# Minibinder mutations against a Nocardia donostiensis DUF3558 domain-containing protein

Target sequence: MLVLAGCGETSGDSGKRNRGADVQHNGSAATTTAQQAALWDPCALPETATDKTGLDASSKKTGIAGVDFTEAGWKVCSWRSEARWYTLAIMSGAPTLDEVKNRPDFTGFAPRSIDSREAVQYKSVGDTDGHKCGIAVELSQGVVLFDVQVRYSVGRQGDPCAEAERHASDLASYLPKS

Starting design: MNLKEAIDALEEAVKNRDIKAIDEVFKDLEGLDFAPMLTGKEVNKIKDPEKKIKTARKFLDFV

This is the structural model for those sequences.
């Protein structure tokens, strides 16, 4: 069998030239659809895991409010807590933890570690009532956010930062391996 | 407008099926404390009035 791929003239080895058929078709520009499709999907968490961390299985939805963020580069799943005073959105995306720290809508960053992964707690810039807190956890493919929102109809009945960290810790073993 | 006032306005707009009021509330919400700022932008892209009302109702269930 002839090994032409190395090659082609200009190409391969001594056959450097050129013989080159240019068969490269890699995704060098390539935060490609295939890479987005490879993002970890928080809706694939088993119901036993989400039940154990206190999420209401009947409330599970792709995205937020029926809006799917996959074309914007985020795989998102959301639940109401069984405690009823907050909702959790888990958001998996290609941005790095450093890019999360540079978001203009996030503030109050505090270092955390979740299952030996680098993580950061964050708050929202406009959140005067302390209704939002999240944990962003580094993945090899980007980041996952565990974002807690206090429900206005109930009001805060605990610490949303503590709940975000607890969910991240409880679910960390399901995150993709490096 | 704070988040509670915006939610109350959205409830009334959905009850009245008032598309213009829904759009106005979601514009105000874009400047508020939502971690996924994309929600307001994605709702504003919805052209179908019935889908917009349904999405606003789902948002009210979320918050």
């Amino acid at each position: 069998m002839l090994v032409l791929a190395g090659c082609g003239e200009t190409s391969g080895d001594s056959g450097k030239r050129n013989r080159g058929a240019d068969v490269q078709h890699n995704g060098s520009a390539a935060t490609t659809t295939a890479q987005q499709a490879a993002l970890w999907d928080p809706c694939a968490l088993p119901e036993t895991a989400t039940d154990k961390t206190g999420l209401d299985a009947s409330s599970k939805k792709t995205g937020i409010a029926g809006v799917d963020f996959t074309e914007a580069g985020w795989k998102v799943c959301s639940w109401r807590s069984e405690a009823r005073w907050y909702t959790l959105a888990i958001m998996s995306g290609a941005p790095t933890l450093d890019e999360v720290k540079n978001r203009p809508d996030f503030t109050g960053f505090a270092p955390r570690s979740i299952d030996s992964r680098e993580a950061v707690q964050y708050k929202s810039v406009g959140d005067t009532d302390g209704h939002k807190c999240g944990i962003a956890v580094e993945l090899s493919q980007g980041v996952v956010l565990f974002d807690v929102q206090v429900r206005y109809s109930v009001g805060r009945q605990g610490d949303p930062c503590a709940e975000a960290e607890r969910h991240a810790s409880d679910l960390a073993s399901y995150l993709p391996k490096s | 407008m704070n988040l509670k006032e915006a939610i109350d306005a959205l409830e009334e707009a959905v009850k009245n099926r008032d598309i213009k009021a829904i759009d106005e509330v979601f514009k105000d919400l874009e400047g508020l404390d939502f971690a996924p700022m994309l929600t307001g932008k994605e709702v504003n892209k919805i052209k179908d009035p019935e889908k917009k009302i349904k999405t606003a109702r789902k948002f009210l269930d979320f918050v």

All structures and binding effects described here were computed, and none were measured.

## Trial 1: isoleucine in place of Glu11, glutamate in place of Ala35, leucine in place of Val63

The binder's Glu11 had no lasting contact, Ala35 grazed the target's Lys132, and Val63 shared a backbone hydrogen bond with its Tyr152. Predicted affinity after these mutations turned out much lower. The variant could not be placed reliably on the target. Glutamate may have been unwelcome near the target's Met91 and Asp147, but its effect was not isolated.

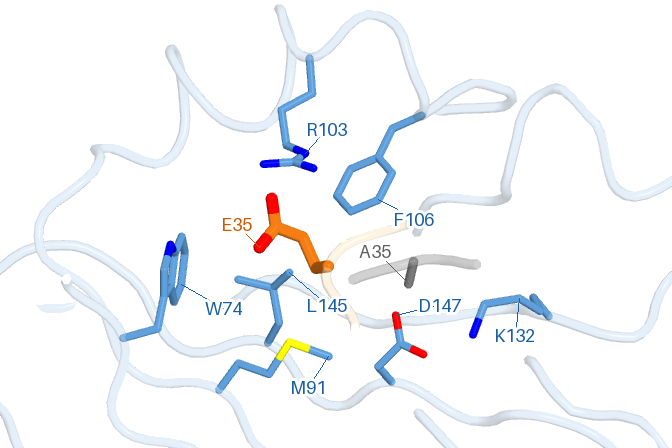
Glutamate in place of Ala35, overlaid on the earlier pose near the target's Met91, Lys132 and Asp147, with the old side chain gray, the new orange and target residues blue. Here and below, any dashes link polar atoms that lie close in one sampled model; some don't hold up in repeat predictions, and the text doesn't count them.

## Trial 2: glutamate in place of Ile7

Ile7, in the binder's first helix, rested against the target's Tyr152. The model said this mutation weakened the interface. No dependable pose emerged, probably because a charged side chain was a poor substitute for hydrocarbon against the aromatic ring.

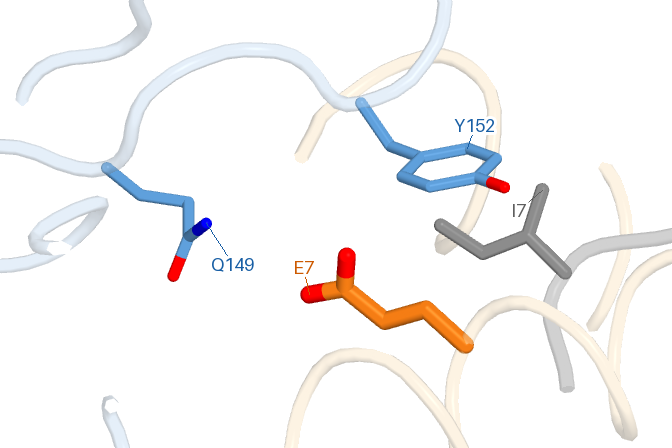
Glutamate in place of Ile7, beside the target's Gln149 and Tyr152.

## Trial 3: phenylalanine in place of Asp33, aspartate in place of Phe59, isoleucine in place of Val63

The binder's loop residue Asp33 lay against the target's Lys132, Phe59 brushed its Ala65, and Val63 bonded to its Tyr152 backbone. This set was predicted to underperform the working design by far. Its pose was uncertain. Removing an acid beside a lysine and charging a hydrophobic helix position were both plausible causes.

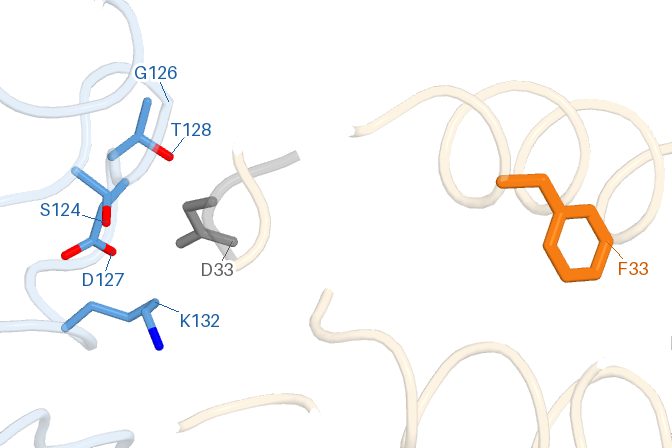
Phenylalanine in place of Asp33, overlaid on the earlier pose near the target's Ser124, Asp127 and Lys132.

## Trial 4: lysine in place of Phe34, isoleucine in place of Val63

Phe34, opening the binder's third helix, lightly touched the target's Asp105, Ser124 and Lys132, while Val63 held its backbone bond. Computed binding deteriorated. Again no trustworthy pose appeared, leaving the cause unresolved, and the starting sequence remained the working design.

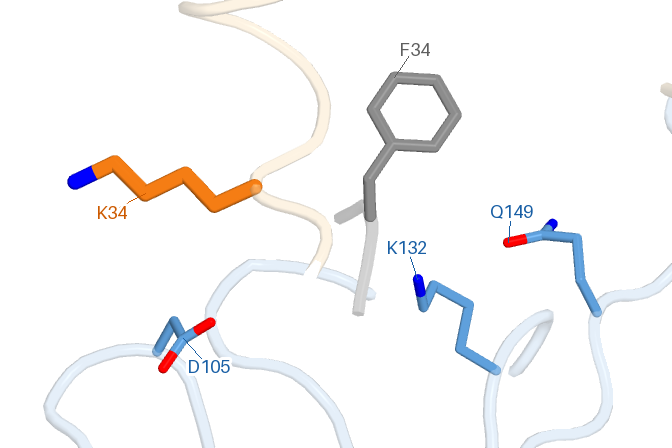
Lysine in place of Phe34, with the target's Asp105, Lys132 and Gln149.

## Trial 5: threonine in place of Asn2, serine in place of Leu29, phenylalanine in place of Thr39

The binder's Asn2 and Leu29 made no persistent contact, and Thr39, in the third helix, just reached the target's Ile64 and Phe69. With these mutations, predicted binding was greatly enhanced, and all three entered the working design.

Phe39 covered the target's Ile64, Ala65, Val67 and Phe69, a hydrophobic loop patch suited to a broad ring. Thr2 skimmed the target's Gly126 and Thr128, while Ser29 stayed clear. The binder's Leu3 gained a backbone hydrogen bond to the target's Gly126 and contacts with its Asp127 and Lys132. Phe39 offered the most direct explanation, though it was not tested alone.

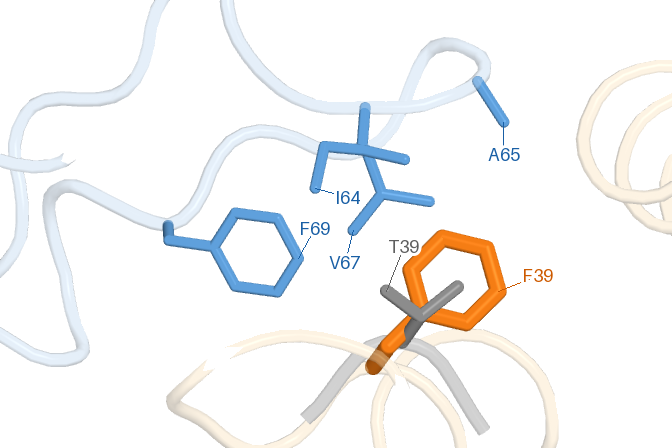
Phenylalanine in place of Thr39, with the target's Ile64, Ala65, Val67 and Phe69.

## Trial 6: valine in place of Met37, phenylalanine in place of Leu38, isoleucine in place of Phe59

The binder's Met37 leaned on the target's Trp74, Leu38 grazed its Phe69, and Phe59 brushed its Ile64 and Ala65. The model made this variant a far looser partner. Phe38 and Ile59 settled against the target's Phe69 and Ala65 respectively, but Val37 no longer reached its Trp74. The binder's Leu3 and Asp33 each lost a contact too. Added packing apparently failed to offset these losses.

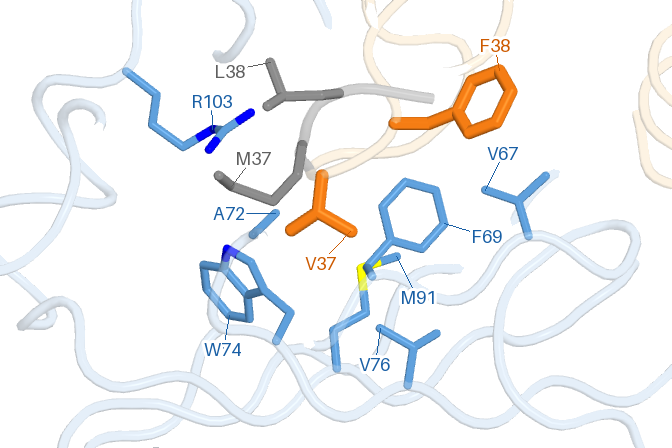
Valine in place of Met37 and phenylalanine in place of Leu38, near the target's Phe69, Trp74 and Arg103.

## Trial 7: alanine in place of Leu3, phenylalanine in place of Leu32

The binder's Leu3 bonded to the target's Gly126 and met its Asp127 and Lys132, while Leu32, in the second helix, lay against its Val125. Predicted affinity came out lower. Both new residues made only glancing contacts, and the binder's Asp33 lost a hydrogen bond to the target's Ser124. The pair seemingly loosened the hold on this target loop.

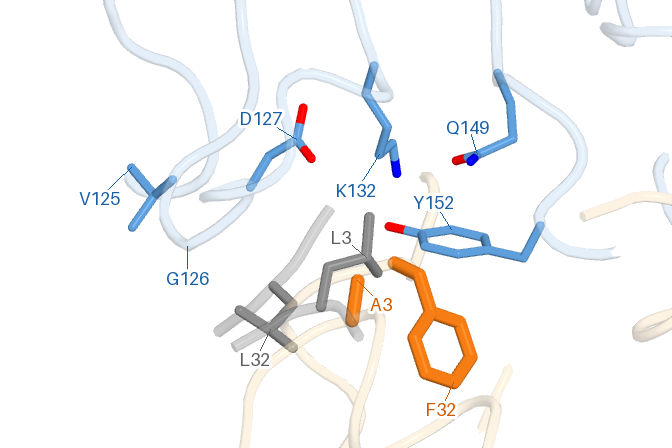
Alanine in place of Leu3 and phenylalanine in place of Leu32, near the target's Val125, Gly126 and Lys132.

## Trial 8: asparagine in place of Asp33

The binder's Asp33 hydrogen-bonded to the target's Ser124 and touched its Phe106 and Lys132, but sat near the like charges of its Asp105 and Asp147. The model indicated a weaker interface. Asn33 lost the hydrogen bond and kept only faint contacts, although the binder's Phe34 and Pro36 gained packing. Aspartate's fit between serine and lysine probably outweighed the nearby repulsion.

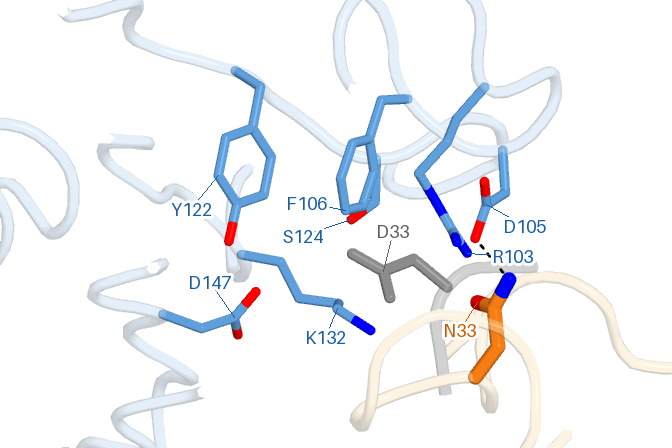
Asparagine in place of Asp33, among the target's Asp105, Ser124, Lys132 and Asp147.

## Trial 9: isoleucine in place of Leu38, asparagine in place of Asp61, tryptophan in place of Phe62

The binder's Leu38 and Asp61 grazed the target's Phe69 and Arg151 respectively. Phe62, in the last helix, nestled against the target's Ile64, Ser78 and Thr87, with a backbone hydrogen bond to Thr87. This set fell far behind the working design in the predictions. Ile38 met the target's Phe69 more fully and Asn61 changed little. Trp62 reached the target's Trp79 but lost the hydrogen bond, so the larger ring may have displaced the backbone.

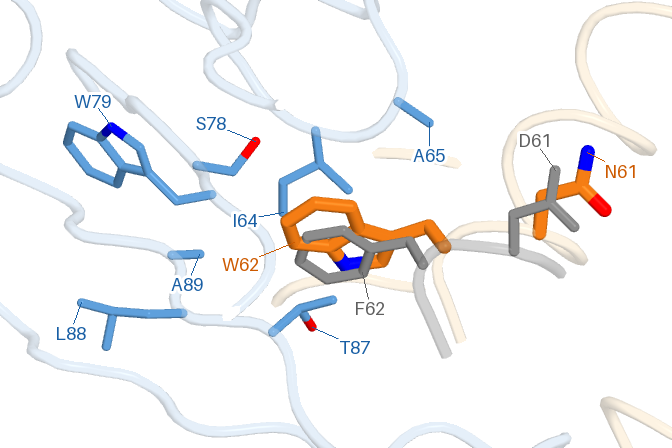
Tryptophan in place of Phe62 and asparagine in place of Asp61, near the target's Ile64, Ser78, Trp79 and Thr87.

## Trial 10: isoleucine in place of Ala35

Ala35, in the binder's third helix, had no consistent target contact. Computed binding improved greatly, and this mutation joined the working design. Ile35 reached the target's Ile64 and Met91, probably filling hydrophobic space that alanine had left empty. Among other adjustments, the binder's Leu32 gained a backbone hydrogen bond to the target's Gly126, and Asp33 no longer crowded the target's Asp105.

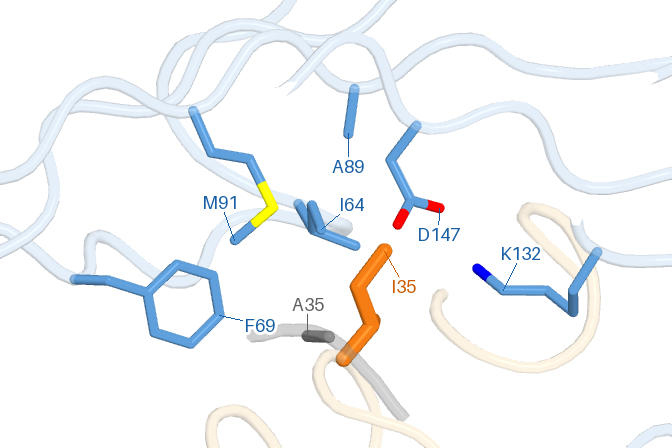
Isoleucine in place of Ala35, near the target's Ile64, Met91 and Asp147.

## Trial 11: alanine in place of Ile35, arginine in place of Lys58, tryptophan in place of Phe62

The binder's Ile35 contacted the target's Ile64 and Met91, Lys58 lay on its Ala65, and Phe62 bonded to its Thr87. With these mutations, expected binding was sharply reduced. The pose shifted, forming new bonds near the binder's C-terminus but breaking both backbone bonds to the target's Gly126. Arg58 kept its contact, while Trp62 again lacked the hydrogen bond. Reversing the previous gain at position 35 probably contributed.

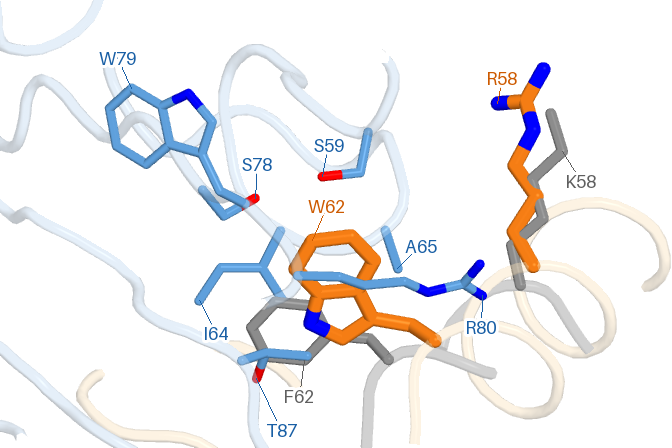
Tryptophan in place of Phe62 and arginine in place of Lys58, near the target's Ala65, Trp79, Arg80 and Thr87.

## Trial 12: leucine in place of Lys4, isoleucine in place of Phe39

The binder's Lys4 rested on the target's Tyr152, and Phe39 spanned the hydrophobic loop patch. The variant was predicted to be a much looser partner. Leu4 kept its contact, but Ile39 missed the target's Ala65 and Val67, and the binder's Leu38 came away from the target's Trp74. Like threonine before it, isoleucine seemed too small for this patch, although Leu4 could not be cleared.

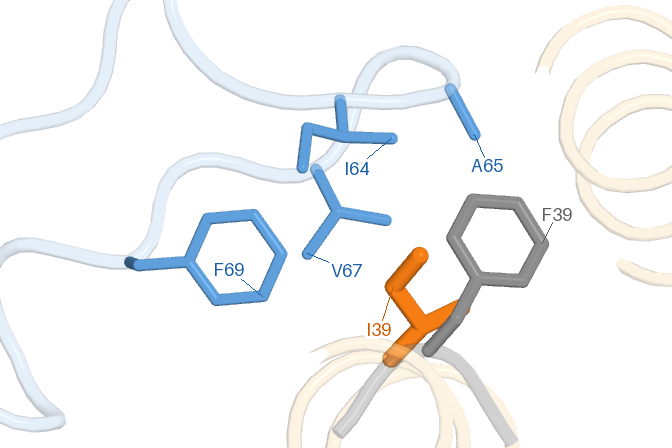
Isoleucine in place of Phe39, with the target's Ile64, Ala65, Val67 and Phe69.

## Trial 13: phenylalanine in place of Pro36, arginine in place of Lys41

Neither residue, both in the binder's third helix, held any regular target contact. Predicted affinity turned out higher, and both mutations were carried forward. The new side chains also stayed off the target, so direct contacts did not explain the gain. The binder's Ile35 and Phe59 newly met the target's Asp147 and Ile64 respectively, while its Phe34 lost a backbone bond. Replacing proline may have reseated the helix.

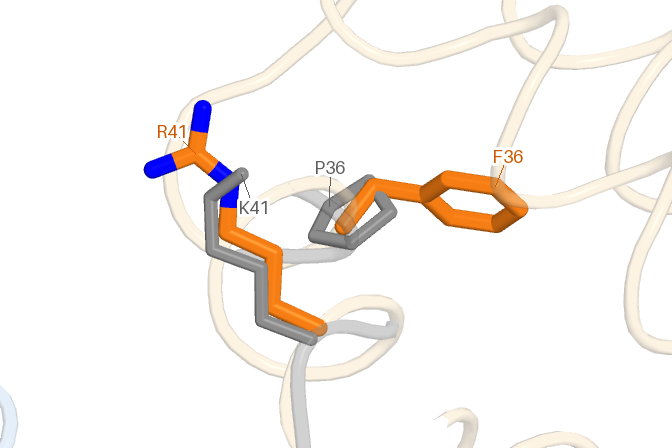
Phenylalanine in place of Pro36 and arginine in place of Lys41, with no target residue near enough to draw.

## Trial 14: serine in place of Leu3

The binder's Leu3 touched the target's Gly126 and Lys132 and shared a backbone bond with the glycine. The model left the interface about as strong as before, and the working design kept leucine. Ser3 preserved that bond and added another from its hydroxyl to the same glycine, perhaps offsetting the lost lysine contact.

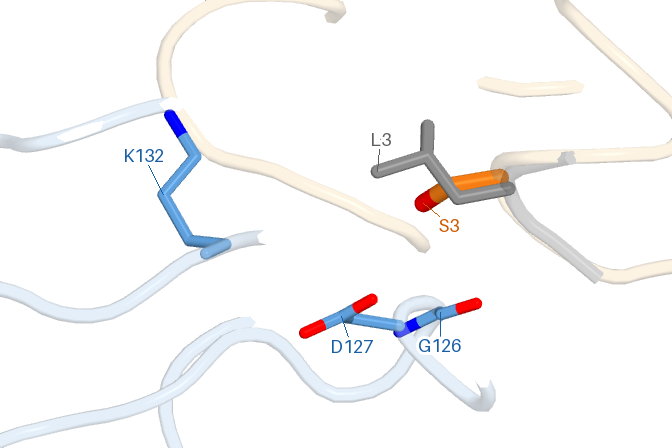
Serine in place of Leu3, beside the target's Gly126, Asp127 and Lys132.

## Trial 15: glutamate in place of Asp33, arginine in place of Phe34

The binder's Asp33 now combined its hydrogen bond to the target's Ser124 with a salt bridge to its Lys132. Phe34 sat among the target's Trp74, Met91, Arg103, Phe106 and Leu145. This pair was predicted to trail the working design badly. Glu33 kept the salt bridge but lost the serine bond. Arg34 gave up the hydrophobic contacts and approached the like charge of the target's Arg103. Either change could have been costly.

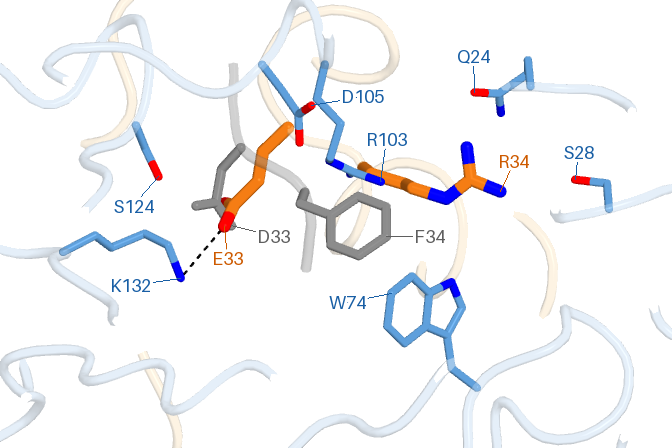
Arginine in place of Phe34 and glutamate in place of Asp33, near the target's Trp74, Arg103, Ser124 and Lys132.

## The final design and what the target wants

The best design came from trial 13 and combined the mutations of trials 5, 10 and 13. Its interface was confidently modelled, and its predicted binding far exceeded that of the start.

Final design: MTLKEAIDALEEAVKNRDIKAIDEVFKDSEGLDFIFMLFGREVNKIKDPEKKIKTARKFLDFV

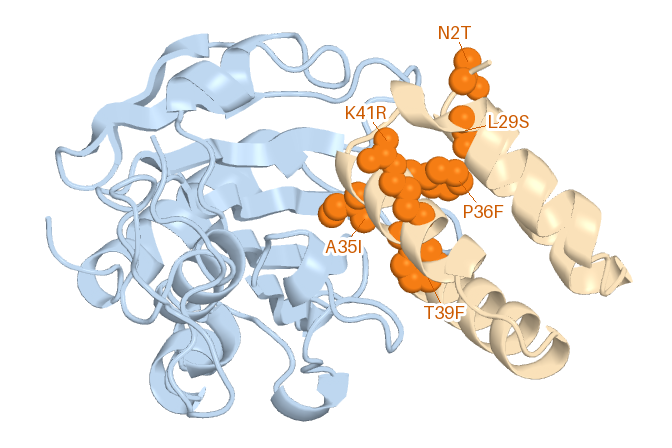
The whole final complex, with the target pale blue, the binder pale orange and side chains that differ from the start as orange spheres.

The predictions favored a hydrophobic third helix on the binder: Phe34 in the target's pocket around Trp74 and Phe106, Ile35 against its Ile64 and Met91, and Phe39 across its Val67 and Phe69. Isoleucine at 35 was the clearest single gain. Nonpolar Ile7 suited the target's Tyr152, and Phe62 suited the site by its Ser78 and Thr87.

The favored polar anchors were the binder's Asp33, between the target's Ser124 and Lys132, and backbone bonds from binder positions 3 and 32 to the target's Gly126 and from Val63 to its Tyr152. Position 3 accepted leucine or serine.

The predictions argued against glutamate at binder position 7 and asparagine at 33. Positive charge at 34, glutamate at 35, smaller side chains at 39, tryptophan at 62 and larger ones at 63 also looked best avoided, though these were tested only alongside other mutations.